Designing a helical minibinder for an anti-sigma factor antagonist

A binder at this site had to cover greasy side chains while accommodating the charged and polar groups scattered among them. The target, an anti-sigma factor antagonist from Streptosporangium, presented leucines beside a lysine and an arginine, along with a serine, two acidic residues and a tyrosine on a loop. Nothing here was measured: every structure and every effect on binding was predicted.

Target sequence: MSAAVLVTAVSDNPLEDNPLEQEKVSLLALVGELDYTNAERLQHDLQEAIGPEVCNLVIDLTDLSFCDSTGIQVFLTIRKITQDRGGSIALTNLQPRLEKLFHLTGLAPAFGIQPTVIDALKVFRARQSSS

Starting binder, 63 residues: SSEKEEVREILEEQKREFRRHLRRVDRAARRGEGDARRRRRERRQLARMLDFVTLLLIRVELQ

Predicted complex (target, then binder):
């Protein structure tokens, strides 16, 4: 069975020092393997990590070594939470197999996929600056 | 199309894996083994995952 998956809050937001960036963005990383055995726990941990005031979420998947269709379902649930708060989710650093899965199932547009965390943060900054 | 076939096989293997796990859960239930509440939760999770992977296979075929 797959190893456990962990949610890690990333305290370093390289764009936080910009005085024009007022939008609350949570930056999280997933580490390990995500499958049906740990998905319910991960979903709970993600909800706890987001907190009540965050509207936008960036998830770094660099160290997510395995993710199957169970993980997509978790991400859909978390996306709904951000959407209900008027924000959005961005998934970043997807391994090629997972990126193909998102694209060929037609789900990629729903998840704001970006190559890197910095790219995703720039998207949120640009949206905040547009009026 | 090579990428489409690759993704289809990934999803089909996930489906087979979920079915294998469901059979293990059902076997344990028939033997009265382990925590019944945990088994029911796991069975529900596997059923949801089977439904979801089937939906994803349909979406891949429509591409």

The binder began with two helices against the target. Helix 1 ran from target K100, L101 and L104 past D68 and S69 to Y36. Helix 2 returned from there across target Q73 and L76 to T105. Each candidate was made from the best design so far.

The first candidate carried R38D, at a helix 2 arginine with no steady target contact. With this substitution, the binder was predicted to bind better, and D38 was carried forward. The aspartate made no steady contact either, and binder H21 lost its hydrogen bond to target Y36, so the contacts did not explain the gain. An acid may have eased repulsion within the binder's run of arginines.

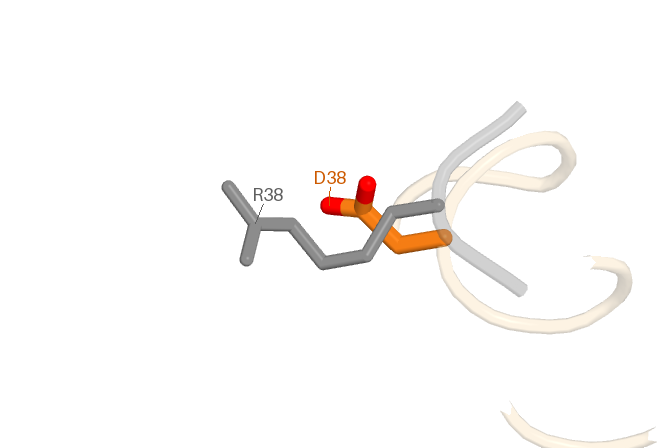
R38D is shown with the old side chain gray and the new one orange; target residues, blue in other close-ups, are too distant to appear. The close-ups each come from a single predicted structure, whose polar contacts are dashed; the text follows the consensus of the predictions, so the two can differ.

V53A shortened a helix 2 valine that only grazed target S69. The computed effect on affinity was strongly detrimental, and the binder could no longer be placed on the target with confidence. So light a contact offered little explanation for so large a loss.

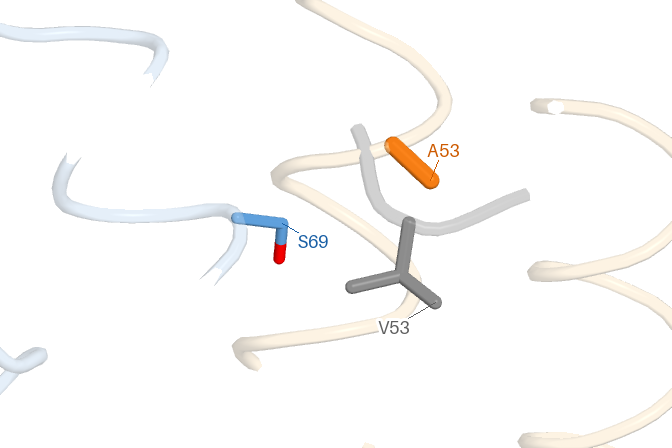
V53A is shown beside target S69.

L46W enlarged a helix 2 leucine that rested against target Y36. It left the modelled binder less sticky toward the target. The tryptophan still met Y36, and binder V53 settled against target S69, but binder H21 lost its packing with Y36 and binder E42 its hydrogen bond to it. The bulky ring probably crowded these neighbours.

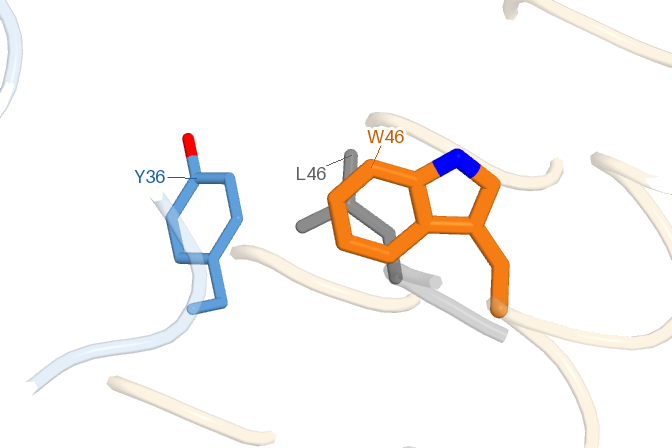
L46W is shown beside target Y36.

K4V replaced a lysine near the start of helix 1 that brushed target L104. The result was a predicted loss of affinity. Valine lay more fully against L104, but binder R59 lost its hydrogen bond to the backbone of target G106. That loss, or valine's poor fit to helical geometry, may have outweighed the added contact.

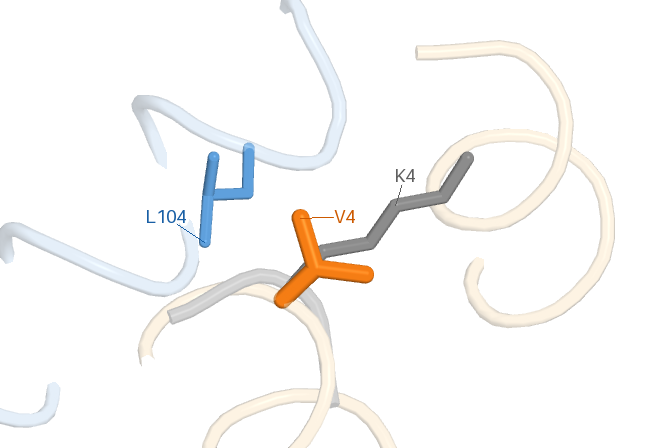
K4V is shown beside target L104.

V7I added one carbon to a helix 1 valine nestled among target K100, L101 and L104. Engagement with the target was predicted to fade sharply, and no reliable complex emerged. The space was probably too snug for the longer branch.

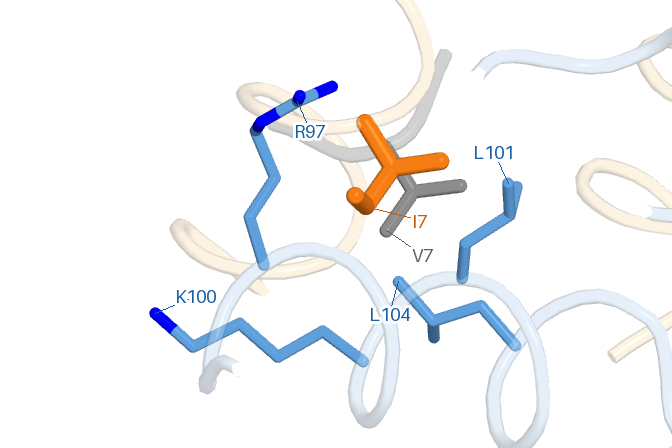
V7I is shown with target R97, K100, L101 and L104.

L56M changed a helix 2 leucine lying against target T105. With methionine there, the binder was expected to bind far worse, and its position on the target became uncertain. Both residues are hydrophobic, which suggested that leucine's branched shape mattered.

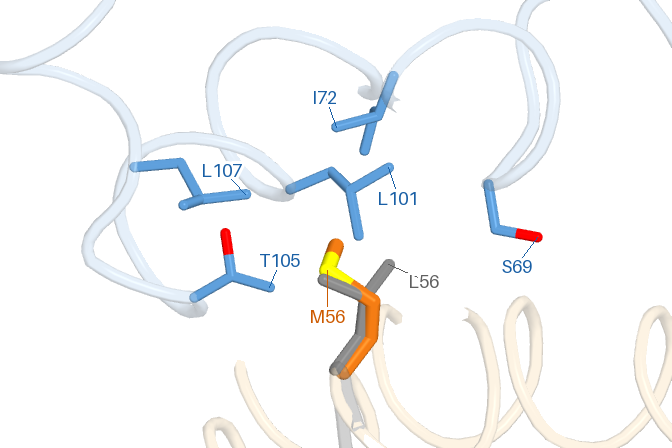
L56M is shown with target S69, I72, L101, T105 and L107.

The next candidate combined V7I, F18I and R48Y. Binder V7 had touched target K100, L101 and L104, F18 on helix 1 had leaned on target Y36, and R48 on helix 2 had formed a salt bridge with target E40. The predicted effect on affinity was severely detrimental, with no dependable binding arrangement. Because V7I had done the same alone, the other two substitutions could not be judged.

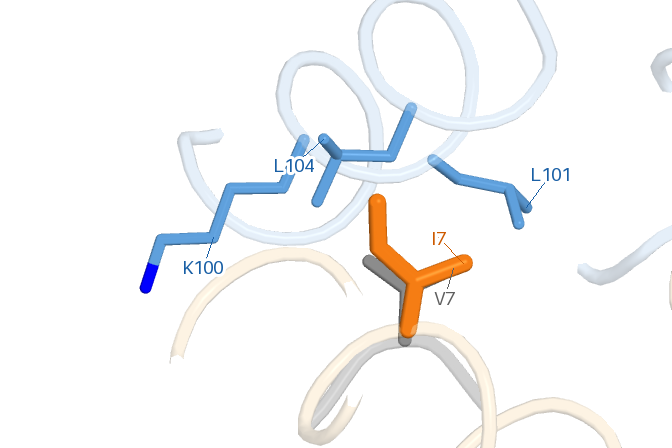
V7I is shown with target K100, L101 and L104, with the candidate laid onto the earlier design's pose.

R48K kept the positive charge of the binder arginine that paired with target E40. It made the modelled binder stickier, and K48 joined D38 in the best design so far. The lysine gave up the salt bridge and only skimmed target Q73, so the contacts did not account for the improvement. Exposed salt bridges often contribute little, since water already stabilizes both charges.

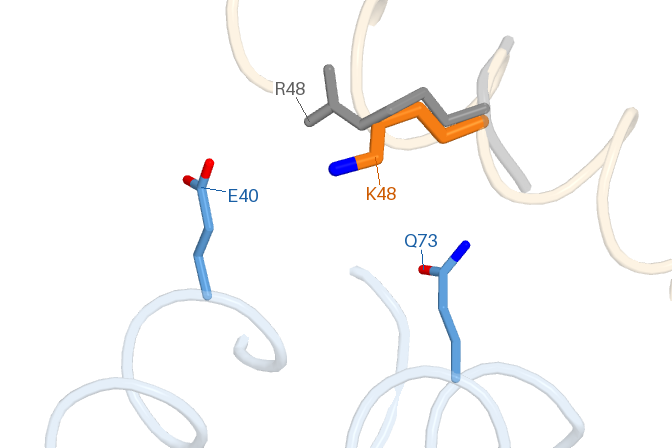
R48K is shown with target E40 and Q73.

H21N replaced the helix 1 histidine that sat against target Y36. This brought a predicted affinity gain, and N21 was kept. Asparagine preserved the packing and added a hydrogen bond to Y36, while binder M49 gained contact with target Q73 and binder L56 with target S69. The compact amide probably suited the tyrosine and may have let helix 2 settle closer.

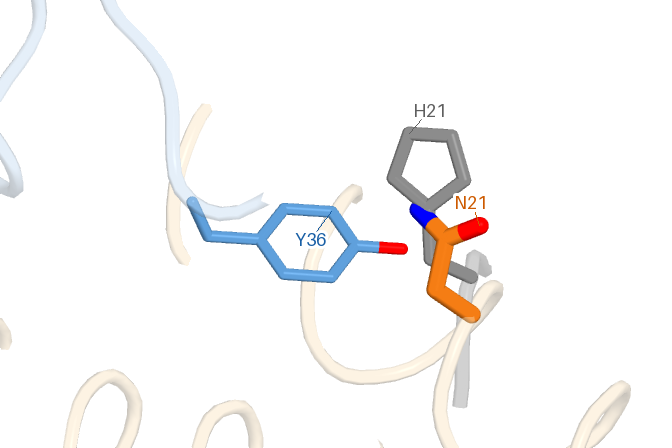
H21N is shown beside target Y36.

E6R reversed the charge of a helix 1 glutamate that formed a salt bridge with target K100. Modelled engagement fell steeply, leaving no trustworthy structure of the complex. Near target K100 and R97, an arginine probably turned attraction into repulsion.

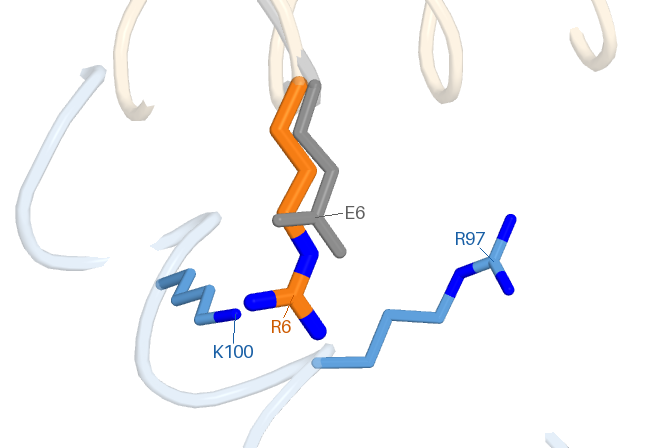
E6R is shown with target R97 and K100, with the candidate overlaid on the earlier design's pose.

V53Q put a longer, polar side chain where the binder's valine lightly met target S69. With this substitution, the binder was predicted to bind worse. Glutamine formed a hydrogen bond to S69, and binder K48 came against target Q73, but binder M49 lost Q73 and binder L56 lost S69. The new bond apparently did not repay the displaced packing.

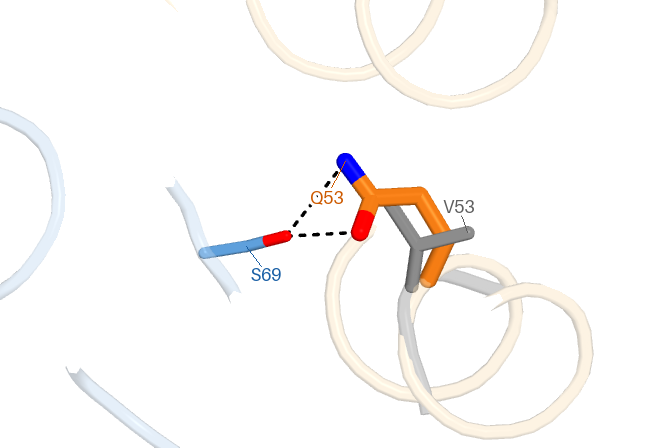
V53Q is shown beside target S69.

L56N placed a small amide where the binder's leucine touched target S69 and T105. The expected effect on affinity was heavily detrimental, and the bound orientation was unresolved. Together with L56M, this suggested that the position needed both the shape and the nonpolar surface of leucine.

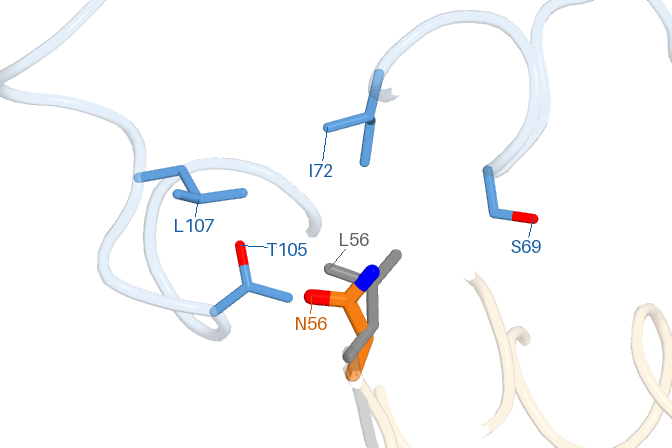
L56N is shown with target S69, I72, T105 and L107, with the candidate laid onto the earlier design's pose.

Another candidate combined Q14D, Q45I and V53A. On helix 1, Q14 had lain against target D68 and hydrogen-bonded to the side chain and backbone of target S69. On helix 2, Q45 had touched target Y36, and V53 had grazed target S69. Together the substitutions made the binder stickier in the prediction, and all three were carried forward.

Binder D14 kept the hydrogen bonding to S69 despite the nearby negative charge of target D68. Binder I45 lay against target Y36 and E40, A53 still only grazed S69, and binder L56 lost its S69 contact. Better nonpolar cover for the tyrosine was one possible reason, but no single substitution could be credited. V53A had been very damaging alone in an earlier design, so its effect seemed to depend on the surrounding sequence.

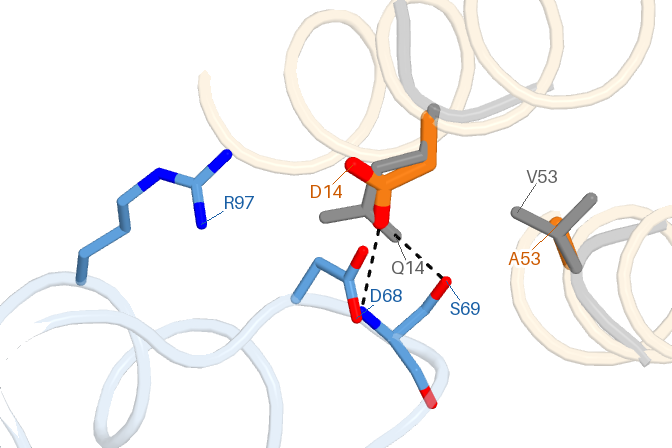
Q14D and V53A are shown with target D68, S69 and R97.

L11I, E42L and K48Q were also tried together. On helix 1, L11 had met target L101. On helix 2, E42 had both packed against and hydrogen-bonded to target Y36, and K48 had rested on target Q73. The result was a large predicted affinity loss, without a credible placement of the binder. Altered shape beside L101 or leucine's inability to hydrogen-bond with Y36 could have contributed, but the causes were inseparable.

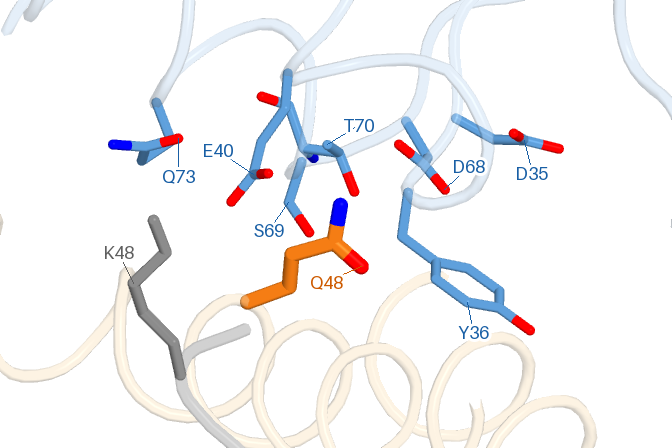
K48Q is shown with target residues including Y36, E40, T70 and Q73, with the candidate overlaid on the earlier design's pose.

E6W put a large aromatic ring in place of the binder glutamate that lay against target K100 and paired with its charge. Engagement was predicted to weaken. Tryptophan touched target R97 and K100, and binder E3 reached target L104, but the salt bridge was gone. Binder V7 also lost target K100 and L101, and binder I10 lost L101. As with E6R, removing the acid probably hurt, and the ring seemed to disturb nearby packing.

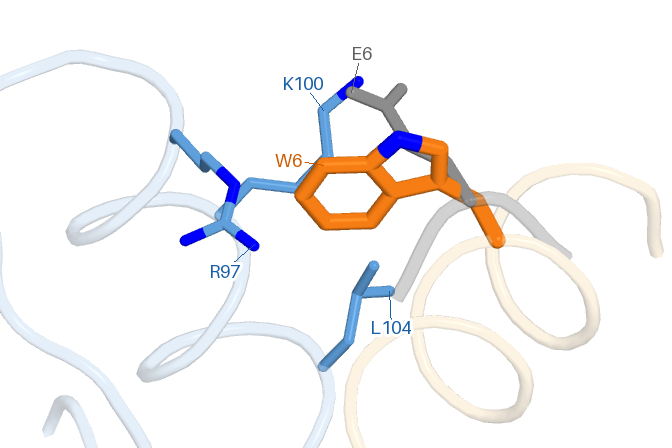
E6W is shown with target R97, K100 and L104.

E17L replaced a helix 1 glutamate that had no lasting contact with the target. With leucine there, the binder was expected to bind about equally well, and the substitution was not kept. Leucine found no steady partner either, which probably explained the indifference.

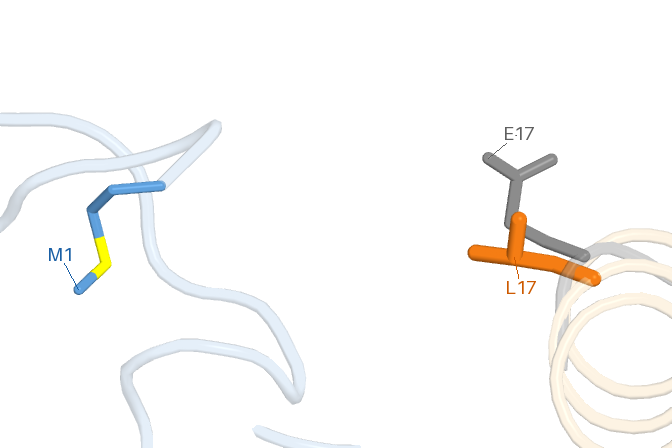
E17L is shown with target M1.

I10M changed a helix 1 isoleucine seated against target R97 and L101. The computed effect on affinity was strongly detrimental. Methionine retained both partners, while binder D14 came against target D68 and binder E17 also approached that acid. Crowded negative charges or methionine's greater flexibility may have contributed, although the contacts did not clearly explain the size of the loss.

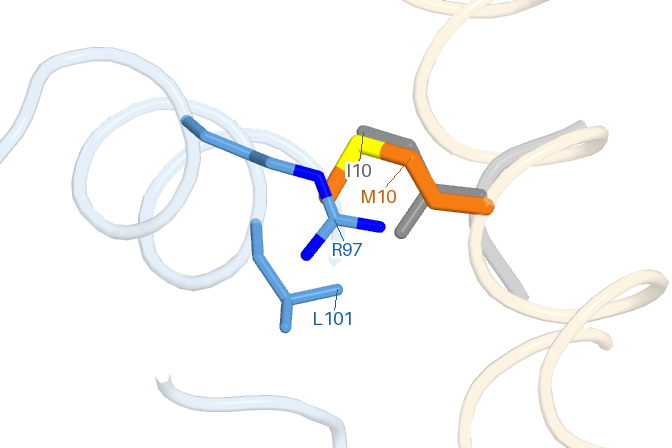
I10M is shown with target R97 and L101.

The best design overall carried Q14D, H21N, R38D, Q45I, R48K and V53A. It was predicted to bind far better than the starting binder, with a confidently modelled interface.

Final binder: SSEKEEVREILEEDKREFRRNLRRVDRAARRGEGDARDRRRERRILAKMLDFATLLLIRVELQ

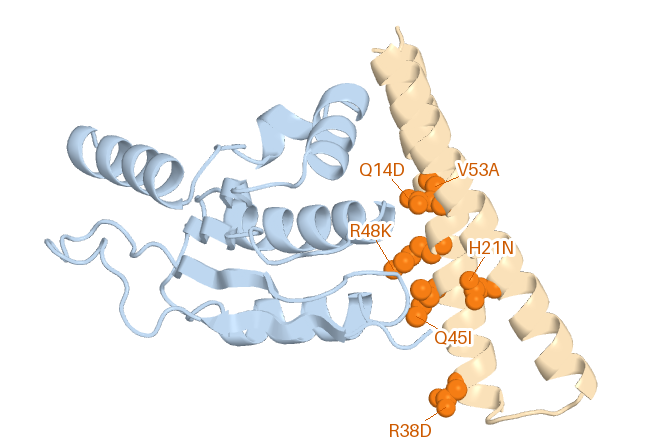
The whole final complex is shown with the target pale blue, the binder pale orange and the side chains that differ from the start as orange spheres.

The predictions favored closely fitted nonpolar side chains along the target's helices. Binder V7, I10 and L11 covered the area around target L101, M49 and F52 covered that around target Q73, and L56 and V60 met target T105, whose backbone hydrogen-bonded to binder R59. Even similar hydrophobic replacements fared badly at binder positions 7, 10 and 56. Target Y36 was best served by mixed surroundings, with binder F18, I45 and L46 supplying nonpolar surface and N21 and E42 supplying hydrogen bonds.

Among the other polar positions, the predictions favored an acid at binder position 6 facing target K100, a hydrogen-bonding partner for target S69 at 14, lysine over arginine at 48, and aspartate over arginine at 38, outside the interface. Alanine at 53 was favored only in combination. They argued against positive charge at 6, tryptophan at 6 or 46, and new contacts, such as those of valine at 4 or glutamine at 53, that came at the expense of existing ones.